# Side-chain swaps in a nanobody against a bacterial hydroxylase

A lone histidine sits on a helix among the leucines, threonines, glutamines and aspartates of this binding site. It belongs to the target, a putative aspartyl beta-hydroxylase from bacteria.

Target sequence: MNAAFYPLDDFPPLARLADHCALIQREVAALQAPLLDIDRTDKPHQQVHAELDEHLRQGGSYGWLKGWGAAGGNRDWTQYPLLFQDTPLAPALAALPQTLALLQTLDGIKVASLARLAPHSFLSTHRHPEIRAEGLLQMHLTLSAASEANYAYLNVAGQFHQHQAGSAVIFDGSQDHFVVNASQAPRTILYLEFNKARAGR

Starting nanobody sequence: EVQLLESGGGEVQPGGSLRLSCAASGFNIETYAMSWYRQAPGKQREWVSVIRYGGGISYAESVKGRFTISRDNAKNTLYLQMSSLRAEDTAVYYCAKITSTYKFFEIYWGQGTLVTVKP

In silico complex, binder last:
Amino acid sequence: MNAAFYPLDDFPPLARLADHCALIQREVAALQAPLLDIDRTDKPHQQVHAELDEHLRQGGSYGWLKGWGAAGGNRDWTQYPLLFQDTPLAPALAALPQTLALLQTLDGIKVASLARLAPHSFLSTHRHPEIRAEGLLQMHLTLSAASEANYAYLNVAGQFHQHQAGSAVIFDGSQDHFVVNASQAPRTILYLEFNKARAGR
Amino acid sequence: EVQLLESGGGEVQPGGSLRLSCAASGFNIETYAMSWYRQAPGKQREWVSVIRYGGGISYAESVKGRFTISRDNAKNTLYLQMSSLRAEDTAVYYCAKITSTYKFFEIYWGQGTLVTVKP
């Protein structure tokens, strides 16, 4: 069995990304984006992006998608897509130009998004076997979390990482994992899926 | 001193081609992510293409299949070959060096070169 967590220093480009957390935090804190009526549950990325494109073509605003884990789309677990297969999504680049310029220096990024977990919310234990099969790892860079009474965690194979603002973790999501936010404030991360071999090894 | 100098802009008919150049000095372009951006009148600056340190290349969806980014490390020059040009490609095009170190994140910009595609 491979490790549940990987040292950030084994991936120097991602460590540099994490060193610029304050820049990312500032841009994301200024982000004004709606929750869209687009549910990403059980959809491939290309279909979700096509629905976003149609929404924009009809004059809509770019914004947060309903996540998976609840019937009809999860309003407590929402995602804001930034980049797919090393290519920025144009509306995200317009909204977060410095964050996207920084992400564009990275090679081998399959997915980058903001992910937000509402207070008193969780995603139950699950696994993504395709992460290991595709040679990927995941990263959480915590942008914001409760400043007091912070009870936001990631668990991978029985090991915990607390989501604290500025903290970063790399993990293998092909193993059992869950997230919880038992805090009074939302928890927002920069989420990456990246190619283990290409992203600075 | 870091300098980026764009050239090759001009007027062109729809469907035409242009090659933009960005001569870099004061640093080696092969050790940084180098990018093209553009800004049309009244619009925000938008990304066009990037070539990364490891050679990975990405394009904005609006230019895929029509534009090609490349570099000549011996001449320390970045290129953008543009073909099948459209009116919506009219913009000032900027070369950019993306610097990310422990202490600094900067996008260093050239002066820009104007591309005009006639209606």
């Amino acid at each position: 069995m491979n490790a549940a967590f990987y040292p950030l220093d084994d991936f120097p480009p991602l460590a540099r990304l994490a060193d610029h957390c304050a820049l990312i935090q500032r841009e994301v804190a200024a982000l004004q984006a709606p929750l869209l009526d687009i549910d990403r549950t059980d959809k491939p990325h290309q279909q979700v992006h096509a629905e976003l494109d149609e929404h924009l073509r009809q004059g809509g605003s770019y914004g947060w998608l309903k996540g998976w884990g609840a019937a009809g789309g999860n309003r407590d677990w929402t995602q804001y897509p930034l980049l797919f297969q090393d290519t920025p999504l144009a509306p995200a680049l317009a909204a977060l130009p410095q964050t996207l310029a920084l992400l564009q220096t990275l090679d081998g990024i399959k997915v980058a998004s903001l992910a937000r977990l509402a207070p008193h919310s969780f995603l139950s234990t699950h696994r993504h076997p395709e992460i290991r099969a595709e040679g990927l790892l995941q990263m959480h860079l915590t942008l914001s979390a409760a400043s007091e009474a912070n009870y936001a965690y990631l668990n991978v194979a029985g090991q915990f990482h607390q989501h604290q603002a500025g903290s970063a973790v790399i993990f293998d999501g092909s193993q059992d994992h869950f997230v919880v936010n038992a805090s009074q404030a939302p928890r927002t991360i920069l989420y990456l899926e990246f190619n283990k071999a290409r992203a600075g090894r | 001193e870091v300098q980026l100098l764009e050239s090759g802009g001009g007027e062109v008919q729809p469907g035409g081609s242009l090659r933009l150049s960005c001569a870099a000095s004061g640093f080696n372009i092969e050790t940084y992510a180098m990018s093209w951006y553009r800004q049309a009148p009244g619009k925000q600056r938008e990304w066009v293409s990037v070539i990364r340190y490891g050679g990975g290349i990405s394009y904005a969806e609006s230019v895929k299949g029509r534009f090609t980014i490349s570099r000549d490390n011996a001449k320390n020059t970045l290129y953008l070959q543009m073909s099948s040009l459209r009116a919506e490609d009219t913009a000032v095009y900027y070369c950019a060096k993306i610097t990310s170190t422990y202490k600094f994140f900067e996008i260093y910009w050239g002066q820009g070169t104007l591309v005009t595609v006639k209606p």

Every structure and effect described here comes from a computer model's assessment of the interface, and none is measured. Residues are numbered sequentially along each chain, without an antibody numbering scheme.

In the starting design, the nanobody's CDR3 loop lies against target helices carrying His20 and Thr105. CDR1 also touches target Thr105, while CDR2 and framework Trp47 meet the target loop from Asp86 to Pro88.

## 1. S58I

Problem: What happens when the swap S58I replaces a serine in the binder's CDR2 with isoleucine?

Solution: The mutant scores below the starting design and is set aside. Binder Ser58 hydrogen-bonds to the backbone of target Asp86, whereas the mutant cannot be placed reliably. A bulky, branched side chain may fit poorly beside this target loop.

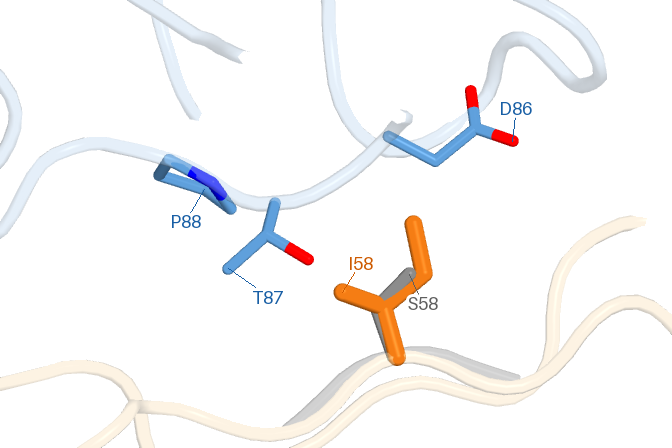
S58I is overlaid on the earlier pose, with the old side chain gray, the new one orange and target Asp86, Thr87 and Pro88 blue. These views use one predicted model apiece and draw its polar contacts as dashes; a bond that most other predictions lack is treated as absent in the text.

## 2. E106R

Problem: E106R reverses a charge in the binder's CDR3. How does it compare with the start?

Solution: Predicted affinity increases greatly, making this the best design so far. Neither glutamate nor arginine holds a steady contact with the target, so contacts do not explain the gain. One possibility is a longer-range attraction to the site's aspartates.

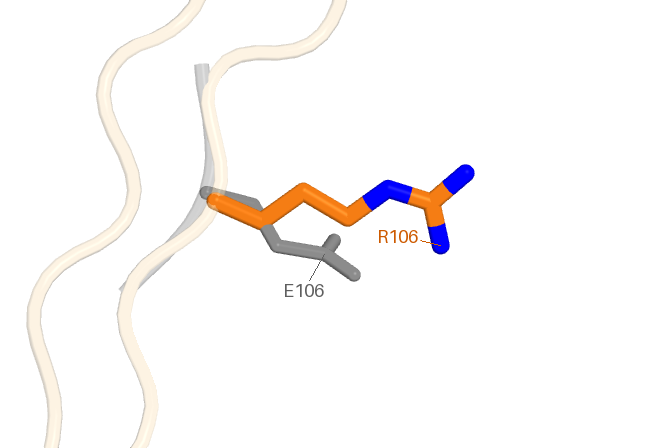
E106R is shown with no target residue near enough to draw.

## 3. S100R

Problem: With E106R in place, what does another CDR3 arginine, S100R, do?

Solution: This mutant is far less likely to bind, by the model, so serine stays. Binder Ser100 hydrogen-bonds to target His20, but arginine leaves the complex uncertain. Its long, charged side chain probably cannot be accommodated against the target helices.

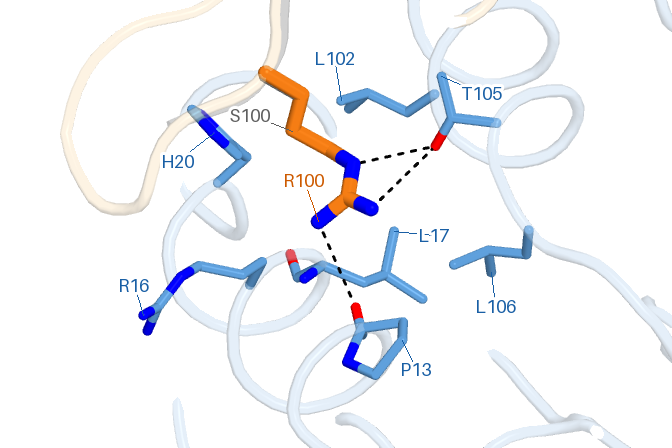
S100R is shown among target residues including Arg16, His20, Leu102 and Thr105.

## 4. A33L

Problem: A33L enlarges a nonpolar side chain in the binder's CDR1. What follows?

Solution: Predicted affinity decreases sharply, and the swap is dropped. Binder Ala33 rests against target Thr105, and with leucine no dependable arrangement emerges. The likely reason is that a methyl group already fills the available space.

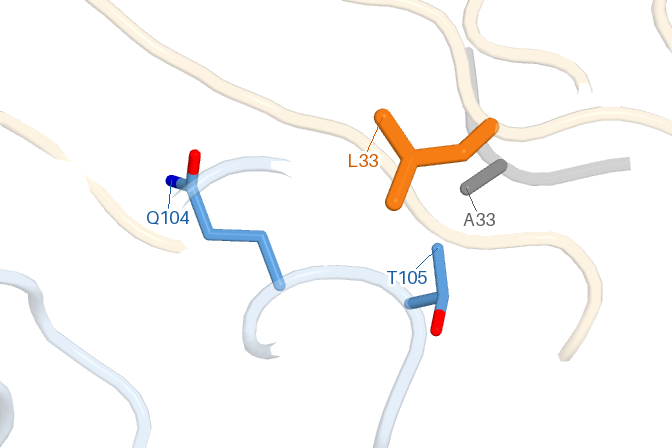
A33L appears beside target Gln104 and Thr105.

## 5. S100V

Problem: How does the binder fare with S100V, which puts a compact nonpolar residue in CDR3?

Solution: It is predicted to bind more tightly, and S100V joins E106R. Binder Val100 trades serine's hydrogen bond to target His20 for packing against target Leu102 and Thr105. Backbone hydrogen bonds also appear from binder Lys103 to target Asp19 and from binder Phe104 to target His20. Valine seems to fill a small hydrophobic space unsuited to arginine, perhaps settling the rest of the loop.

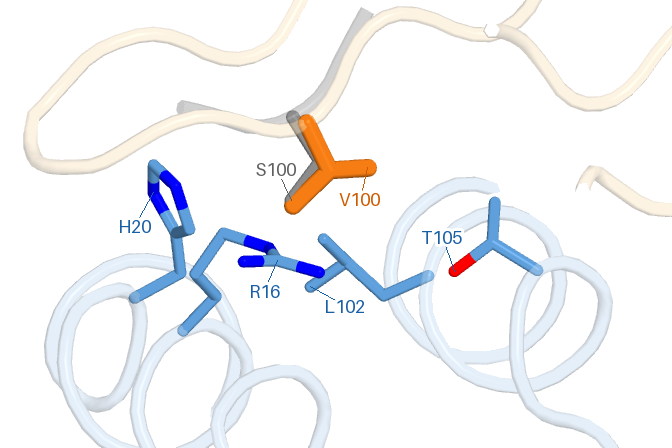
S100V is shown with target Arg16, His20, Leu102 and Thr105.

## 6. I98E

Problem: I98E places an acid near the beginning of the binder's CDR3. What is the effect?

Solution: The mutant scores far below the best design so far and is discarded. Binder Ile98 lies against target Thr105, while the glutamate version has no trustworthy placement. Burying a carboxylate here would probably strip away its water without offering a compensating charge.

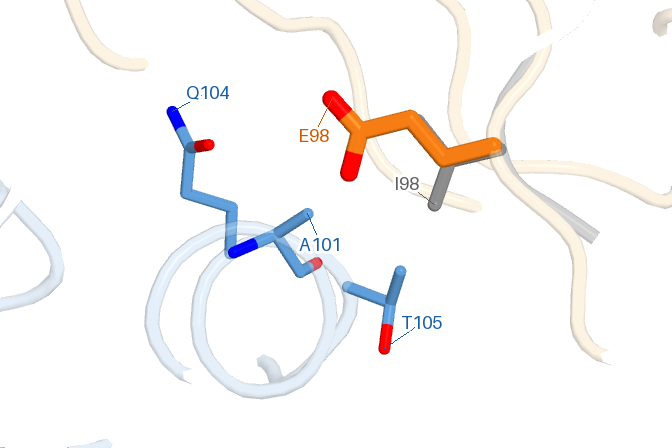
I98E is overlaid on the earlier pose beside target Ala101, Gln104 and Thr105.

## 7. Y53K

Problem: What comes of Y53K, which exchanges an aromatic ring in the binder's CDR2 for a flexible, positive side chain?

Solution: The mutant is more likely to bind, by the model, and Y53K is carried forward with E106R/S100V. Neither tyrosine nor lysine touches the target consistently, leaving the cause open. As with E106R, added positive charge may contribute.

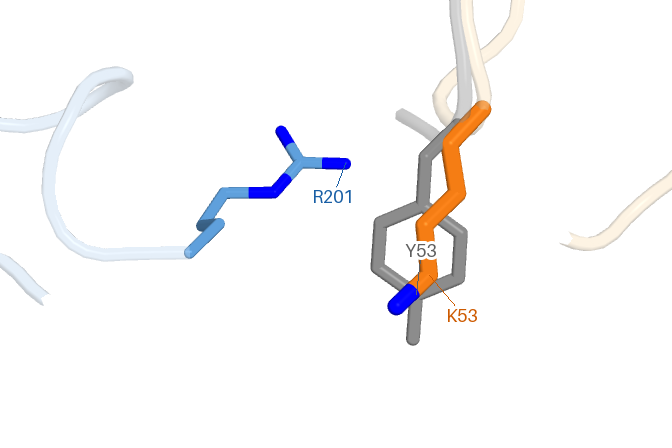
Y53K is shown with target Arg201.

## 8. T101S

Problem: T101S removes a methyl group from the binder's CDR3. How does the prediction respond?

Solution: Predicted affinity is essentially unchanged, and threonine is retained. Both binder Thr101 and Ser101 hydrogen-bond through their backbone to target His20. A main-chain bond presumably has little need of the side-chain methyl.

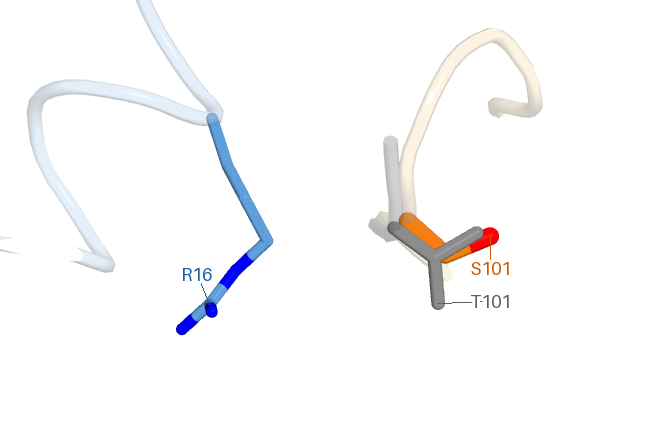
T101S appears near target Arg16.

## 9. T99D

Problem: Where does T99D, with aspartate replacing another threonine in the binder's CDR3, rank?

Solution: It scores below the best design so far and is not kept. Neither residue has a lasting target contact, so no lost interaction accounts for the drop. Negative charge may be unfavorable near this site, or aspartate may alter the loop's shape.

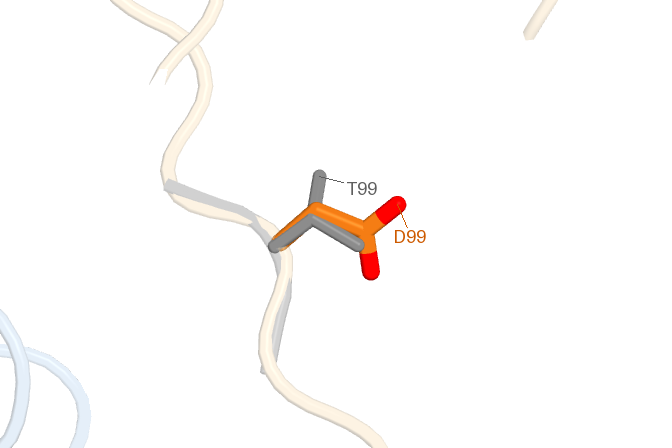
T99D is shown without target residues, as none lies close enough.

## 10. R52L

Problem: R52L makes a charged position in the binder's CDR2 hydrophobic. What is the result?

Solution: The mutant is predicted to bind much more weakly, so arginine stays. Binder Arg52 hydrogen-bonds to the backbone of target Asp86, Gln104 and Leu106, and packs against target Asp86, Thr105 and Asp107. Leucine keeps only the packing with Thr105 and Asp107, and binder Phe105 also loses touch with target Ala101. Arginine's guanidinium group appears to tie two stretches of target backbone together, which a hydrocarbon cannot do.

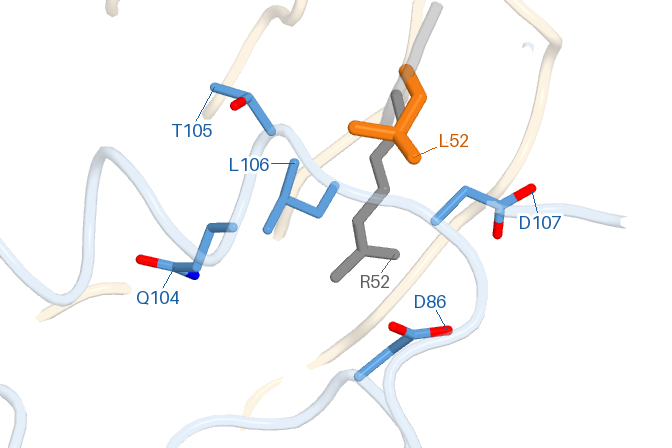
R52L is shown with target Asp86, Gln104, Thr105, Leu106 and Asp107.

## 11. I107V

Problem: What happens when I107V trims one carbon from a side chain late in the binder's CDR3?

Solution: The mutant scores about level with the best design so far, which keeps isoleucine. Binder Ile107 sits against target Ala101, whereas valine only grazes it. Elsewhere, binder Ser35 gains a hydrogen bond to target Gln104. That bond may offset the reduced packing, or the packing may matter little.

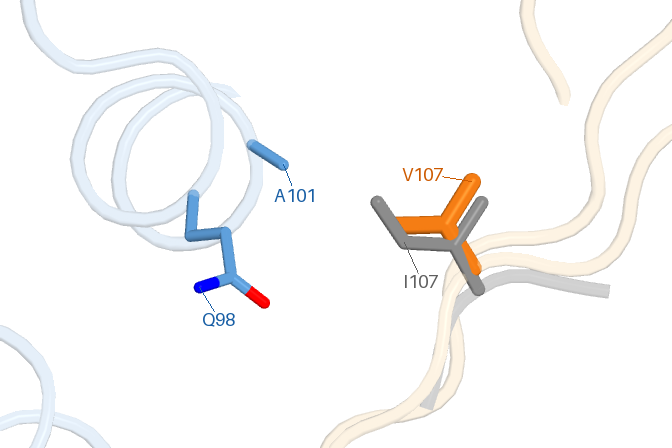
I107V appears beside target Gln98 and Ala101.

## 12. S58A

Problem: S58A removes a hydroxyl from the binder's CDR2. How does this mutant compare?

Solution: It is about as likely to bind, by the model, and serine remains. The hydrogen bond to the backbone of target Asp86 disappears, but binder Ala58 now contacts target Thr87, and binder Val50 meets target Gln104. Taken with S58I, this suggests that small size matters more here than the hydroxyl.

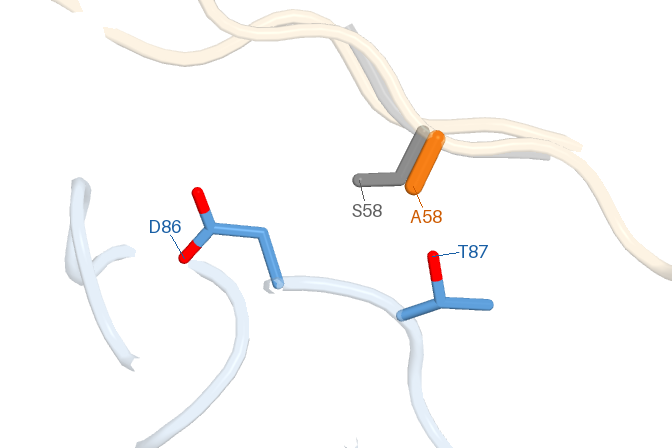
S58A is shown next to target Asp86 and Thr87.

## 13. R52E

Problem: What does the charge reversal R52E do in the binder's CDR2?

Solution: Predicted affinity decreases steeply, and the swap is rejected. Where binder Arg52 bridges segments of target backbone, glutamate yields no reliable complex. A carboxylate cannot donate hydrogen bonds to backbone carbonyls, and target Asp86 and Asp107 may also repel it.

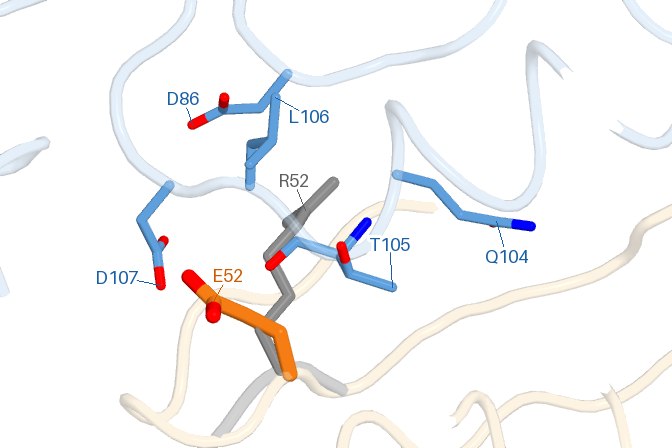
R52E is overlaid on the earlier pose near target Asp86 and Gln104 through Asp107.

## 14. R52M

Problem: R52M gives the same binder position a long, flexible, neutral side chain. How does it fare?

Solution: It scores far below the best design so far, which stands. The model cannot settle on a placement, so methionine's contacts are unknown. It offers some of arginine's reach but none of its hydrogen-bond donors, suggesting that length alone is insufficient.

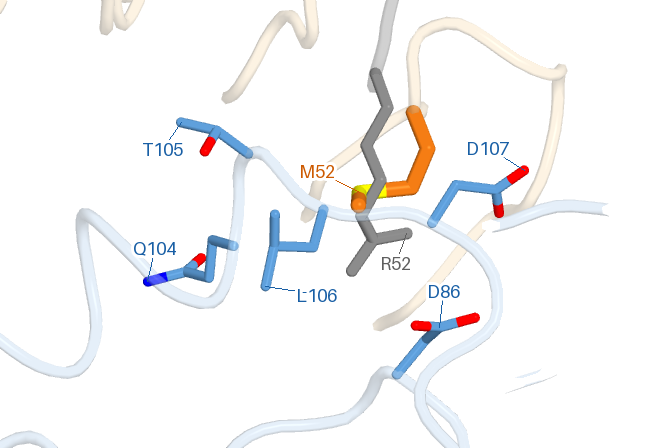
R52M appears with target Asp86 and Gln104 through Asp107.

## 15. R52W

Problem: R52W gives the binder a broad aromatic ring bearing an NH group. What is the outcome?

Solution: The mutant is predicted to bind far more weakly, and binder Arg52 is kept. No convincing arrangement replaces arginine's bonds to the target backbone. Tryptophan's single donor on a rigid ring probably cannot reproduce that network, and like the other replacements it lacks the positive charge.

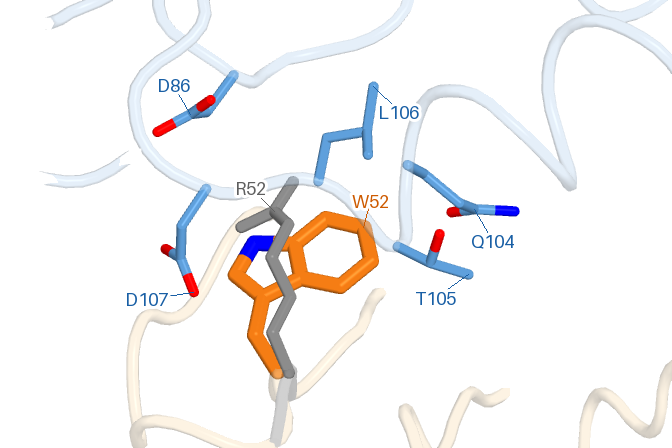
R52W is shown beside target Asp86 and Gln104 through Asp107.

## What this target wants from a binder

The best design overall carries Y53K/S100V/E106R. It scores far above the start, and its interface is modelled with confidence.

Final sequence: EVQLLESGGGEVQPGGSLRLSCAASGFNIETYAMSWYRQAPGKQREWVSVIRKGGGISYAESVKGRFTISRDNAKNTLYLQMSSLRAEDTAVYYCAKITVTYKFFRIYWGQGTLVTVKP

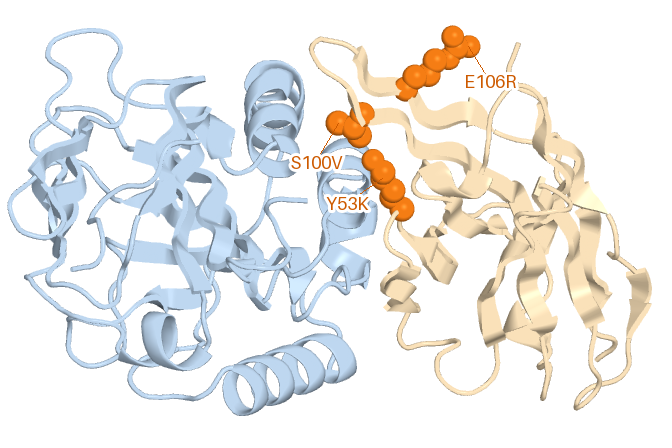
The whole final complex shows the target in pale blue, the binder in pale orange and the side chains of Y53K/S100V/E106R as orange spheres.

The predictions strongly favor arginine at binder position 52, bonded to the backbone of target Asp86, Gln104 and Leu106. Around target Thr105, they favor closely fitted nonpolar binder residues: a small Ala33, an aliphatic Ile98 and a compact Val100. Binder position 58 accepts serine or alanine, 101 threonine or serine, and 107 isoleucine or valine.

In the final model, the CDR3 backbone bonds to target Asp19 and His20, and binder Lys103 forms a salt bridge with that aspartate. Binder Trp47 and Phe105 supply broad aromatic packing, and binder Tyr37 hydrogen-bonds to target Gln104, though no swap tests these side chains.

Away from steady contacts, the predictions favor positive residues at binder positions 53 and 106, for reasons that remain uncertain. They argue against bulky side chains at binder positions 33, 58 and 100, acids at 98 and 99, and every tested replacement of Arg52.